# A nanobody against the helices and strands of a GIY-YIG domain

A surface that mixes exposed hydrocarbon with polar groups sets a binder two tasks at once. It must cover aliphatic and aromatic side chains closely, and it must replace the hydrogen bonds to water that nearby charges and backbone groups give up. The target here, a GIY-YIG domain-containing protein from the PVC group of bacteria, presented such a surface across its helices and strands.

Target sequence: MYFVYILYCPETGLSYVGHTSHLILRYYEHRDGMSRWTRRMRSPFLVYWEHFESRSEAMRREKYFKHGCGFRVRGEIIQRFTVEWM

Starting nanobody (VHH): QVQLQESGGGLVQAGDSLRLSCAASGRTSSDDIMGWFRQAPGKEREFVAASLVTNEYADSVKGRFTISRNNAKNTVYLQMNSLKPEDTAVYYCVAYLIEKDPSGAYTLLGEYWGQGTQVTVSS

Every structure and every effect on binding described here came from computation, and none was measured. Residues are numbered sequentially along each chain, without an antibody numbering scheme. Each variant was made from the working design, the best up to that point, and replaced it only if predicted to bind better.

## The helix flank and its neighbouring strands

The mutation E111V removed a CDR3 glutamate that formed a salt bridge with target R31 and a hydrogen bond with target Y27. The modelled interaction got weaker. No reliable pose emerged, but valine could have made neither polar contact, which may have mattered in this sequence background.

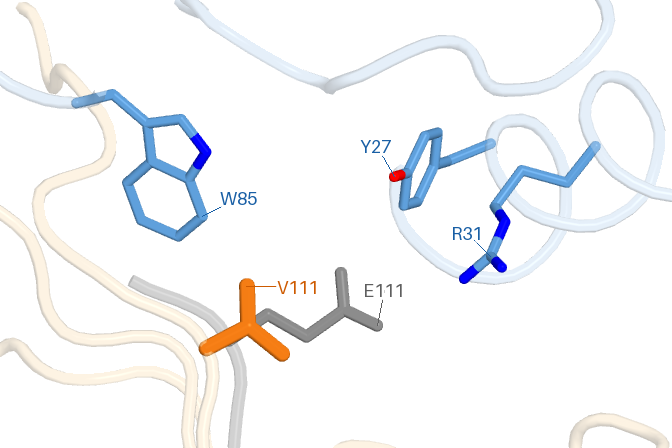
E111V is shown with the old side chain in gray, the new one in orange, and target Y27, R31 and W85 in blue. Each close-up shows one of several predicted models, with close polar atoms joined by dashes; a bond that most other predictions lack is treated as absent in the text.

L52Q+E56Q+Y106F altered both CDR2 and CDR3. Binder L52 had rested on target F3 and L23, while E56 lay against target H22, L23 and I24 and hydrogen-bonded to the backbone of L23, I24 and L25. Binder Y106 had covered target W49 and H51, pairing with the W49 backbone. The variant was predicted to bind far worse. Its placement was uncertain, and the loss could not be assigned to one mutation.

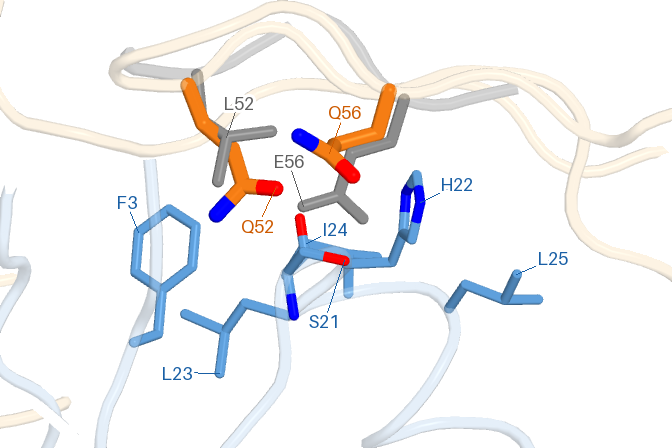
E56Q and L52Q are shown beside target F3 and S21 through L25.

Y96L+Y106N+L109P replaced three CDR3 residues: Y96 on target I24 and Y27, Y106 on target W49 and H51, and L109 on target W85. The prediction was essentially unchanged. All three new residues made only glancing contacts, while binder E111 gained a hydrogen bond to target Y28. The original packing seemed dispensable in this combination.

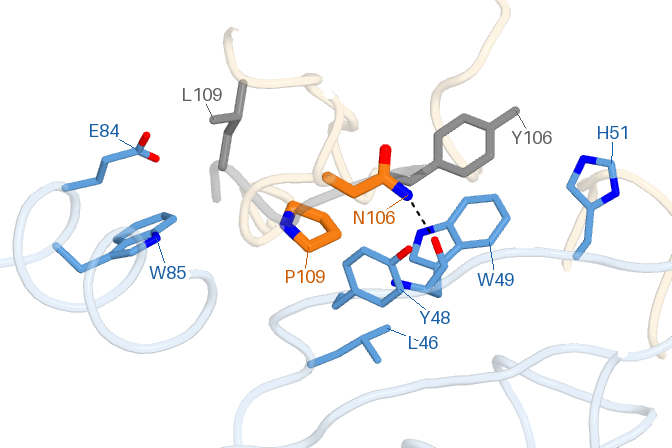
Y106N and L109P appear with target L46, W49, H51 and W85.

Y96F removed just the hydroxyl from the binder ring that lay against target I24 and Y27. This variant came out level in the prediction. Phenylalanine kept both contacts and added target Y28, suggesting that the hydroxyl had contributed little.

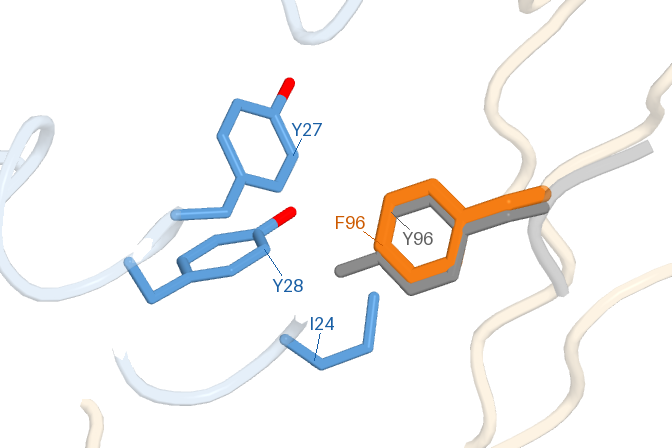
Y96F is shown with target I24, Y27 and Y28.

## The first helical turn and the strand edge

E56T put a short, neutral side chain in place of the glutamate bonded to the backbone of target L23, I24 and L25. Predicted binding became far weaker, and no dependable pose was found. Those target residues began a helix, where backbone NH groups typically lack partners and the helix dipole favors negative charge. The carboxylate had probably capped this turn in a way that threonine could not.

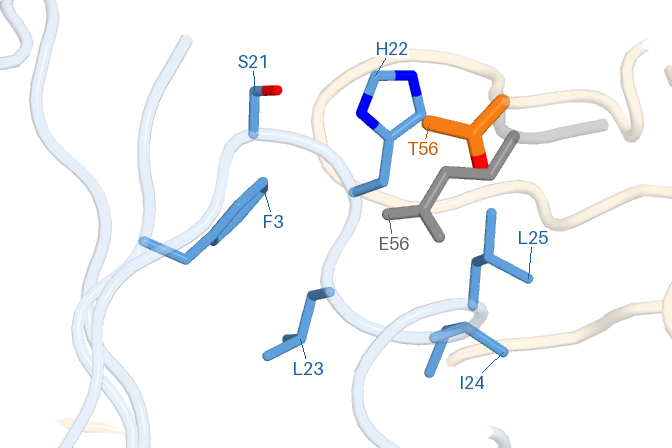
E56T is shown near target H22, L23, I24 and L25.

A50V+L52I+L108V exchanged aliphatic residues. Binder A50 had touched target I24, L52 had touched target F3 and L23, and L108 had met target L46 while its backbone bonded to W85. The modelled interaction held steady. V50 and I52 kept the old contacts, with I52 also reaching target W49, and V108 lay against target L46 and V47, pairing with the V47 backbone. These sites apparently accepted modest changes in hydrophobic shape.

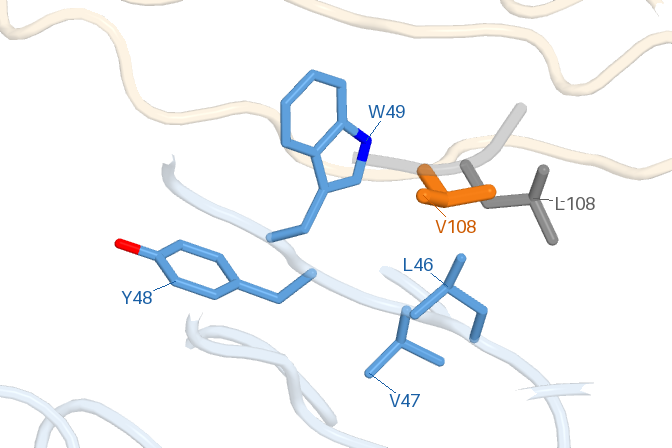
L108V appears beside target L46 through W49.

E56Y+I98W+Y106W placed large aromatics at the binder's helix-capping glutamate, at I98 on target W49, and at Y106 on target W49 and H51. The variant came out far behind in the prediction and could not be placed reliably. Loss of the cap was a plausible cause, though crowding around W49 may have added to it.

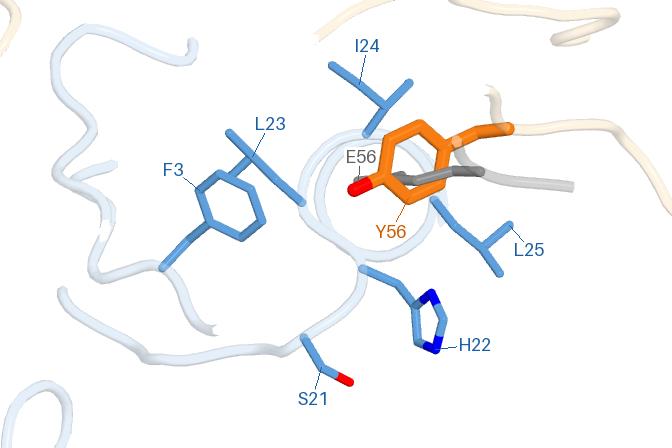
E56Y is shown with target F3 and S21 through L25.

E56F+E99Q+A105N changed the same glutamate along with binder E99, which paired with target R80 close to the like-charged E84, and binder A105, which touched target Y48 and E50. The modelled interaction got much weaker. With no trustworthy pose, the cost of removing each carboxylate could not be separated from that of enlarging the alanine.

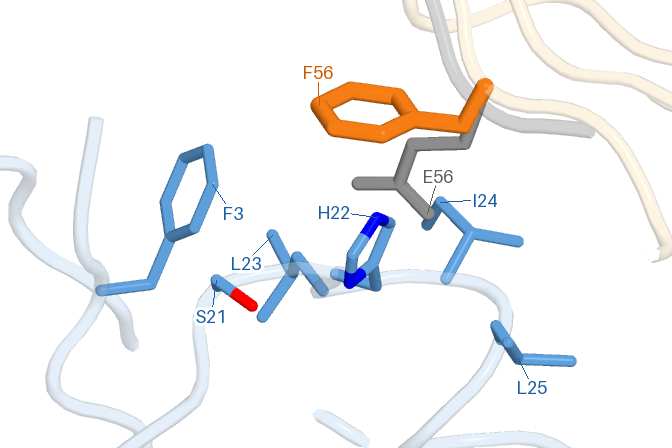
E56F is shown near target H22 through L25, with the variant laid onto the earlier design's pose.

E56F alone exchanged the carboxylate at the target's first helical turn for a phenyl ring. It was predicted to bind worse, again without a settled pose. The ring could not accept the backbone hydrogen bonds, which likely explained the loss. The steeper fall of the preceding variant suggested that E99Q, A105N or both had carried a further cost there.

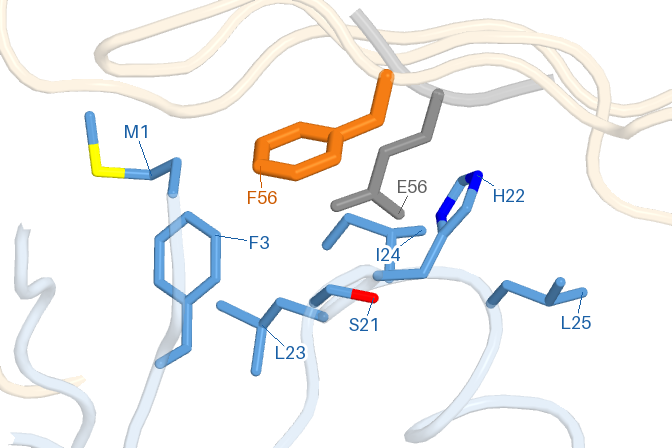
E56F appears with target M1, F3 and S21 through L25.

## Around the two helices and W49

G110V added a side chain where the binder had only grazed target W85. Predicted binding stayed about the same. Valine found no lasting target contact, so its extra hydrocarbon probably went unused.

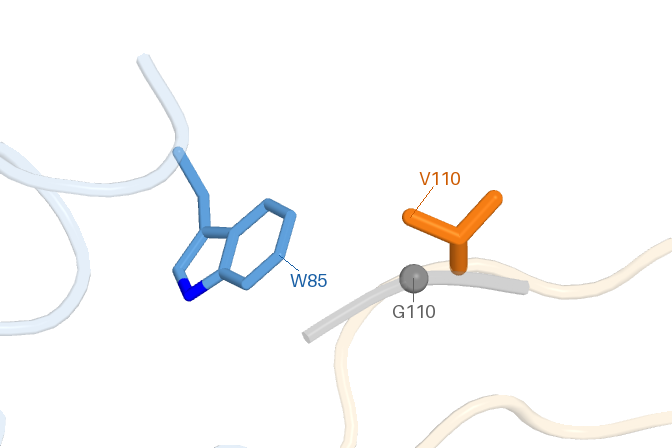
G110V is shown with target W85.

E56N offered a shorter, neutral amide to the backbone of target L23, I24 and L25, which the glutamate had bonded. The variant came out behind in the prediction, with its pose unresolved. Polarity alone seemed insufficient: every replacement tried here lacked the negative charge, and asparagine also lacked the reach.

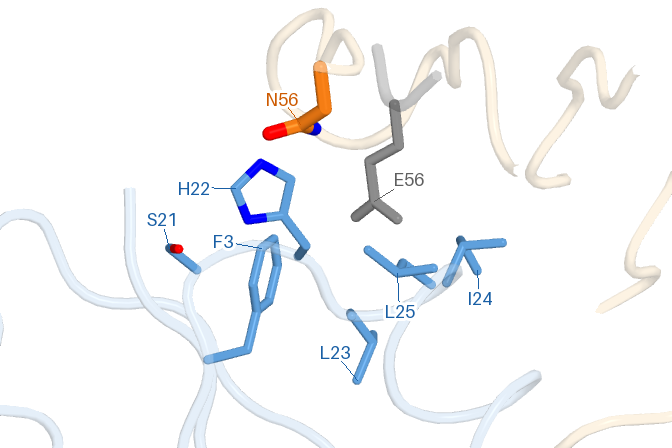
E56N is shown beside target S21 through L25.

Y96F+E99D+L108N changed the binder's ring on target I24 and Y27, its salt bridge to target R80, and its leucine at target L46 and W85. The modelled interaction was about as strong as before. F96 added target Y28, D99 kept the salt bridge, and N108 hydrogen-bonded to the backbone of target L46 and V47. Polar contacts may have compensated for the lost leucine packing.

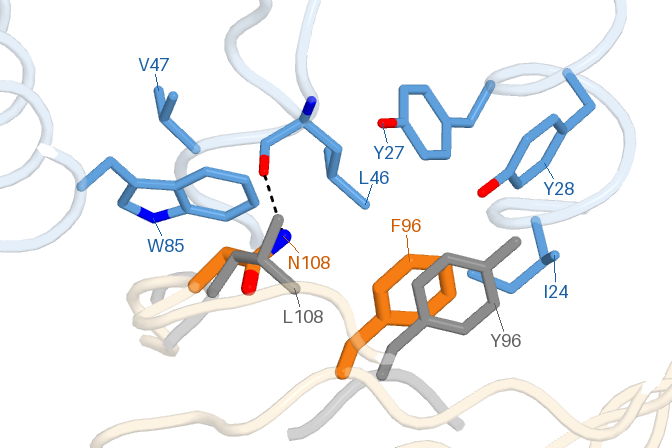
L108N and Y96F appear with target I24, Y27, Y28, L46, V47 and W85.

L109F enlarged the binder residue resting on target W85. The prediction showed no clear change. Phenylalanine met the same tryptophan while nearby contacts were both gained and lost, so an aromatic partner offered no evident advantage.

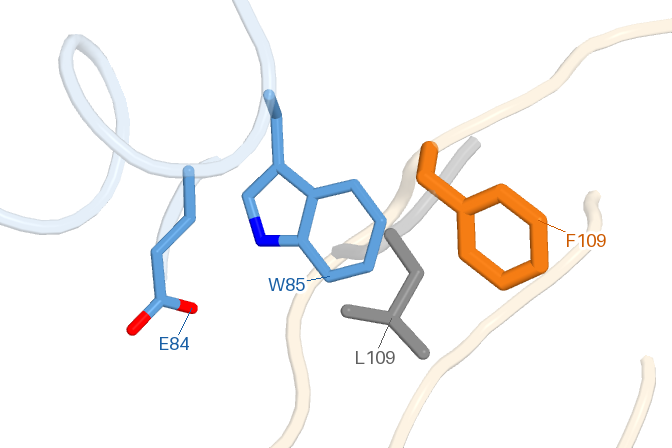
L109F is shown with target E84 and W85.

A50V+Y106Q+L109I altered the binder's contacts with target I24, with W49 and H51, and with W85, respectively. It was predicted to bind about equally well. Of these partners only H51 was lost, and binder D101 gained a salt bridge to target R80, perhaps offsetting the missing ring and its backbone bond.

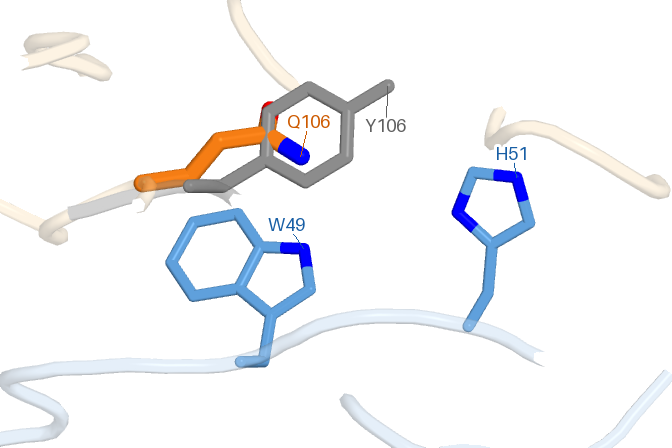
Y106Q appears beside target W49 and H51.

## CDR3 across the strands and helices

S103G removed a binder side chain that had no persistent contact with the target. Modelled binding was unaltered. Glycine made no lasting contact either, as might be expected outside the interface.

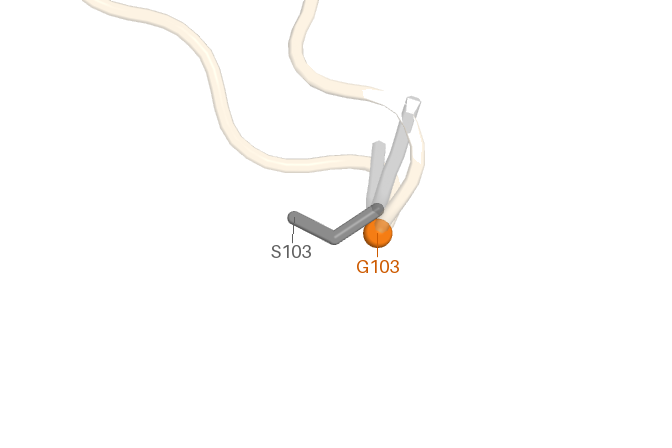
S103G is shown with no target residue close enough to draw.

T107Y placed an aromatic ring where the binder's threonine had only brushed target V47 and Y48. The modelled interaction got stronger, and this variant became the working design. Y107 lay against target Y48, I77 and R80 and hydrogen-bonded to R80. The longer side chain probably helped by spanning strand and helix, covering surface that threonine had left open.

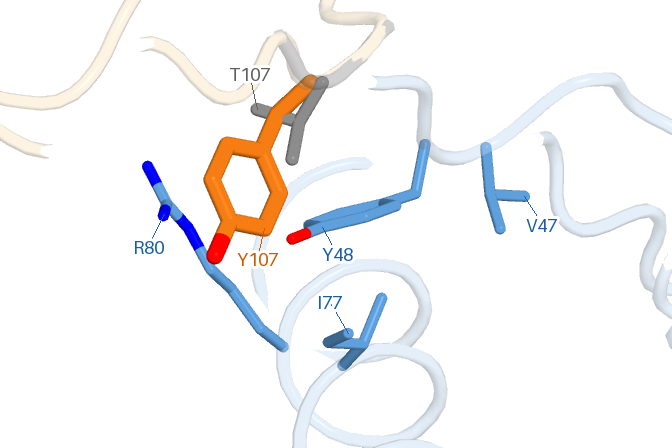
T107Y is shown among target V47, Y48, I77 and R80.

L109A, made with Y107 in place, shortened a leucine that now only skimmed target E84 and W85. The variant was predicted to bind worse and was dropped. Alanine still grazed W85, but binder Y96 and E111 lost their hydrogen bonds to target Y28. The local contacts explained little, and the leucine may have supported the loop's shape.

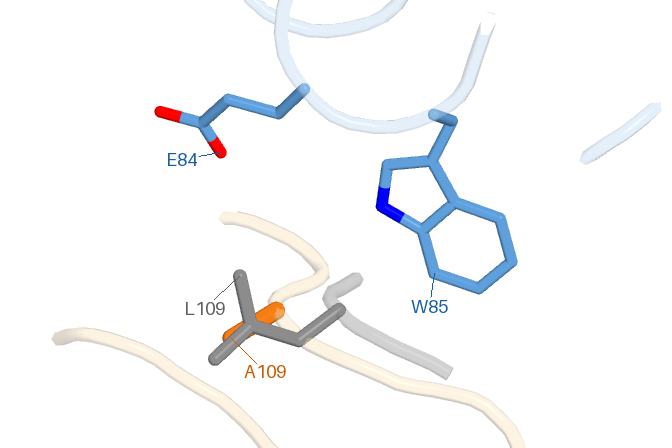
L109A appears with target E84 and W85.

I98V trimmed one carbon from a binder side chain lying on target W49. It came out far ahead in the prediction and joined T107Y in the working design. Valine kept the W49 contact, binder E46 and F47 gained contact with target Y28, and binder A105 with target E50, while Y96 and E111 lost their bonds to Y28. A smaller residue may have let the nanobody settle more favorably, although these exchanges did not clearly account for so large a gain.

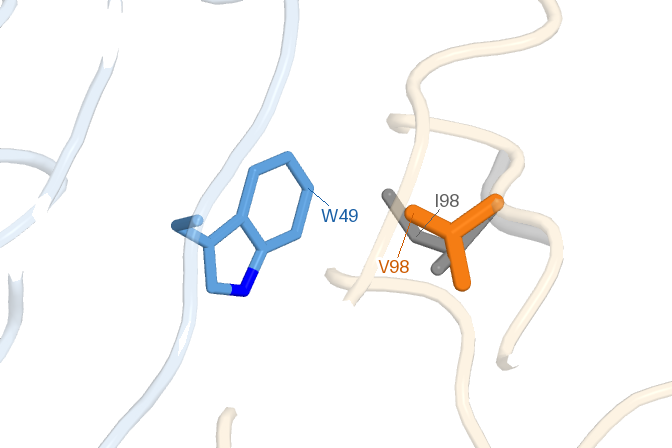
I98V is shown against target W49.

Y96F+L97V+E111V changed three binder residues that were by then loosely engaged. Y96 only brushed target I24 and Y27, L97 had no lasting contact, and E111 grazed target Y27 and W85. The variant was predicted to bind better and became the working design. F96 packed against target I24, Y27 and Y28, V97 found no steady partner, and V111 skimmed target W85.

No single mutation could be credited, since in the starting background Y96F had been neutral and E111V harmful. However, E111 no longer formed its salt bridge to target R31, which plausibly made it cheaper to replace.

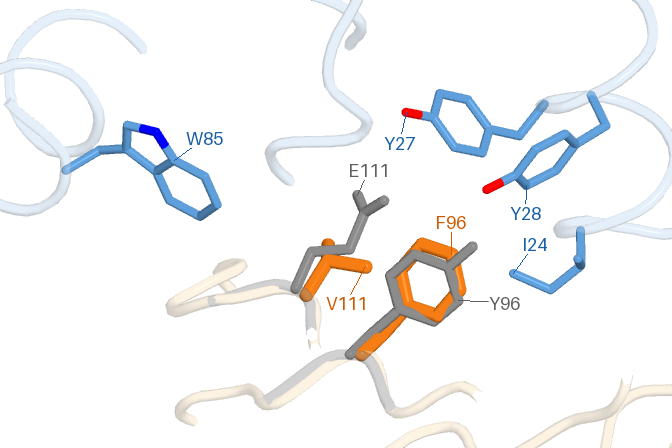
Y96F and E111V appear with target I24, Y27, Y28 and W85.

## The assembled interface

The best design overall carried Y96F+L97V+I98V+T107Y+E111V, all in CDR3. It was predicted to bind far better than the starting nanobody, and its interface was modelled with confidence.

Final sequence: QVQLQESGGGLVQAGDSLRLSCAASGRTSSDDIMGWFRQAPGKEREFVAASLVTNEYADSVKGRFTISRNNAKNTVYLQMNSLKPEDTAVYYCVAFVVEKDPSGAYYLLGVYWGQGTQVTVSS

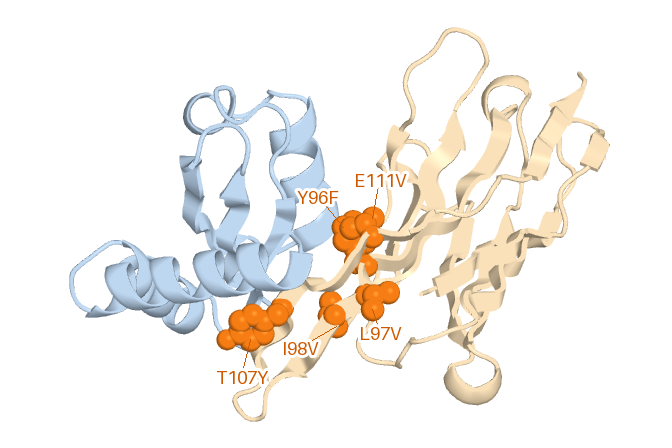
The final complex is shown with the target in pale blue, the binder in pale orange, and the side chains that differ from the start as orange spheres.

The predictions favored a glutamate at binder position 56, facing the backbone of target L23, I24 and L25. Around it they favored hydrophobic cover: binder I33, F47 and A50 on target I24, binder L52 and V53 on target F3, binder F37 on target Y28, and a phenyl ring at 96 across target I24, Y27 and Y28.

Along the strands, they favored a compact valine at 98 against target W49 and a tyrosine at 107 reaching target Y48, I77 and R80. Binder Y106 and L108 paired with the target backbone and E99 with target R80, although 106 and 108 accepted other side chains, and 99 a shorter acid, in combined variants.

The clearest change to avoid was replacing E56, whether with a neutral polar residue or an aromatic one. Predicted binding also suffered when L109 was cut back to alanine, or when E111 was replaced while it still paired with target R31. Added bulk brought nothing at 109 or 110, and on its own it helped only at 107, where the new ring had uncovered target surface within reach.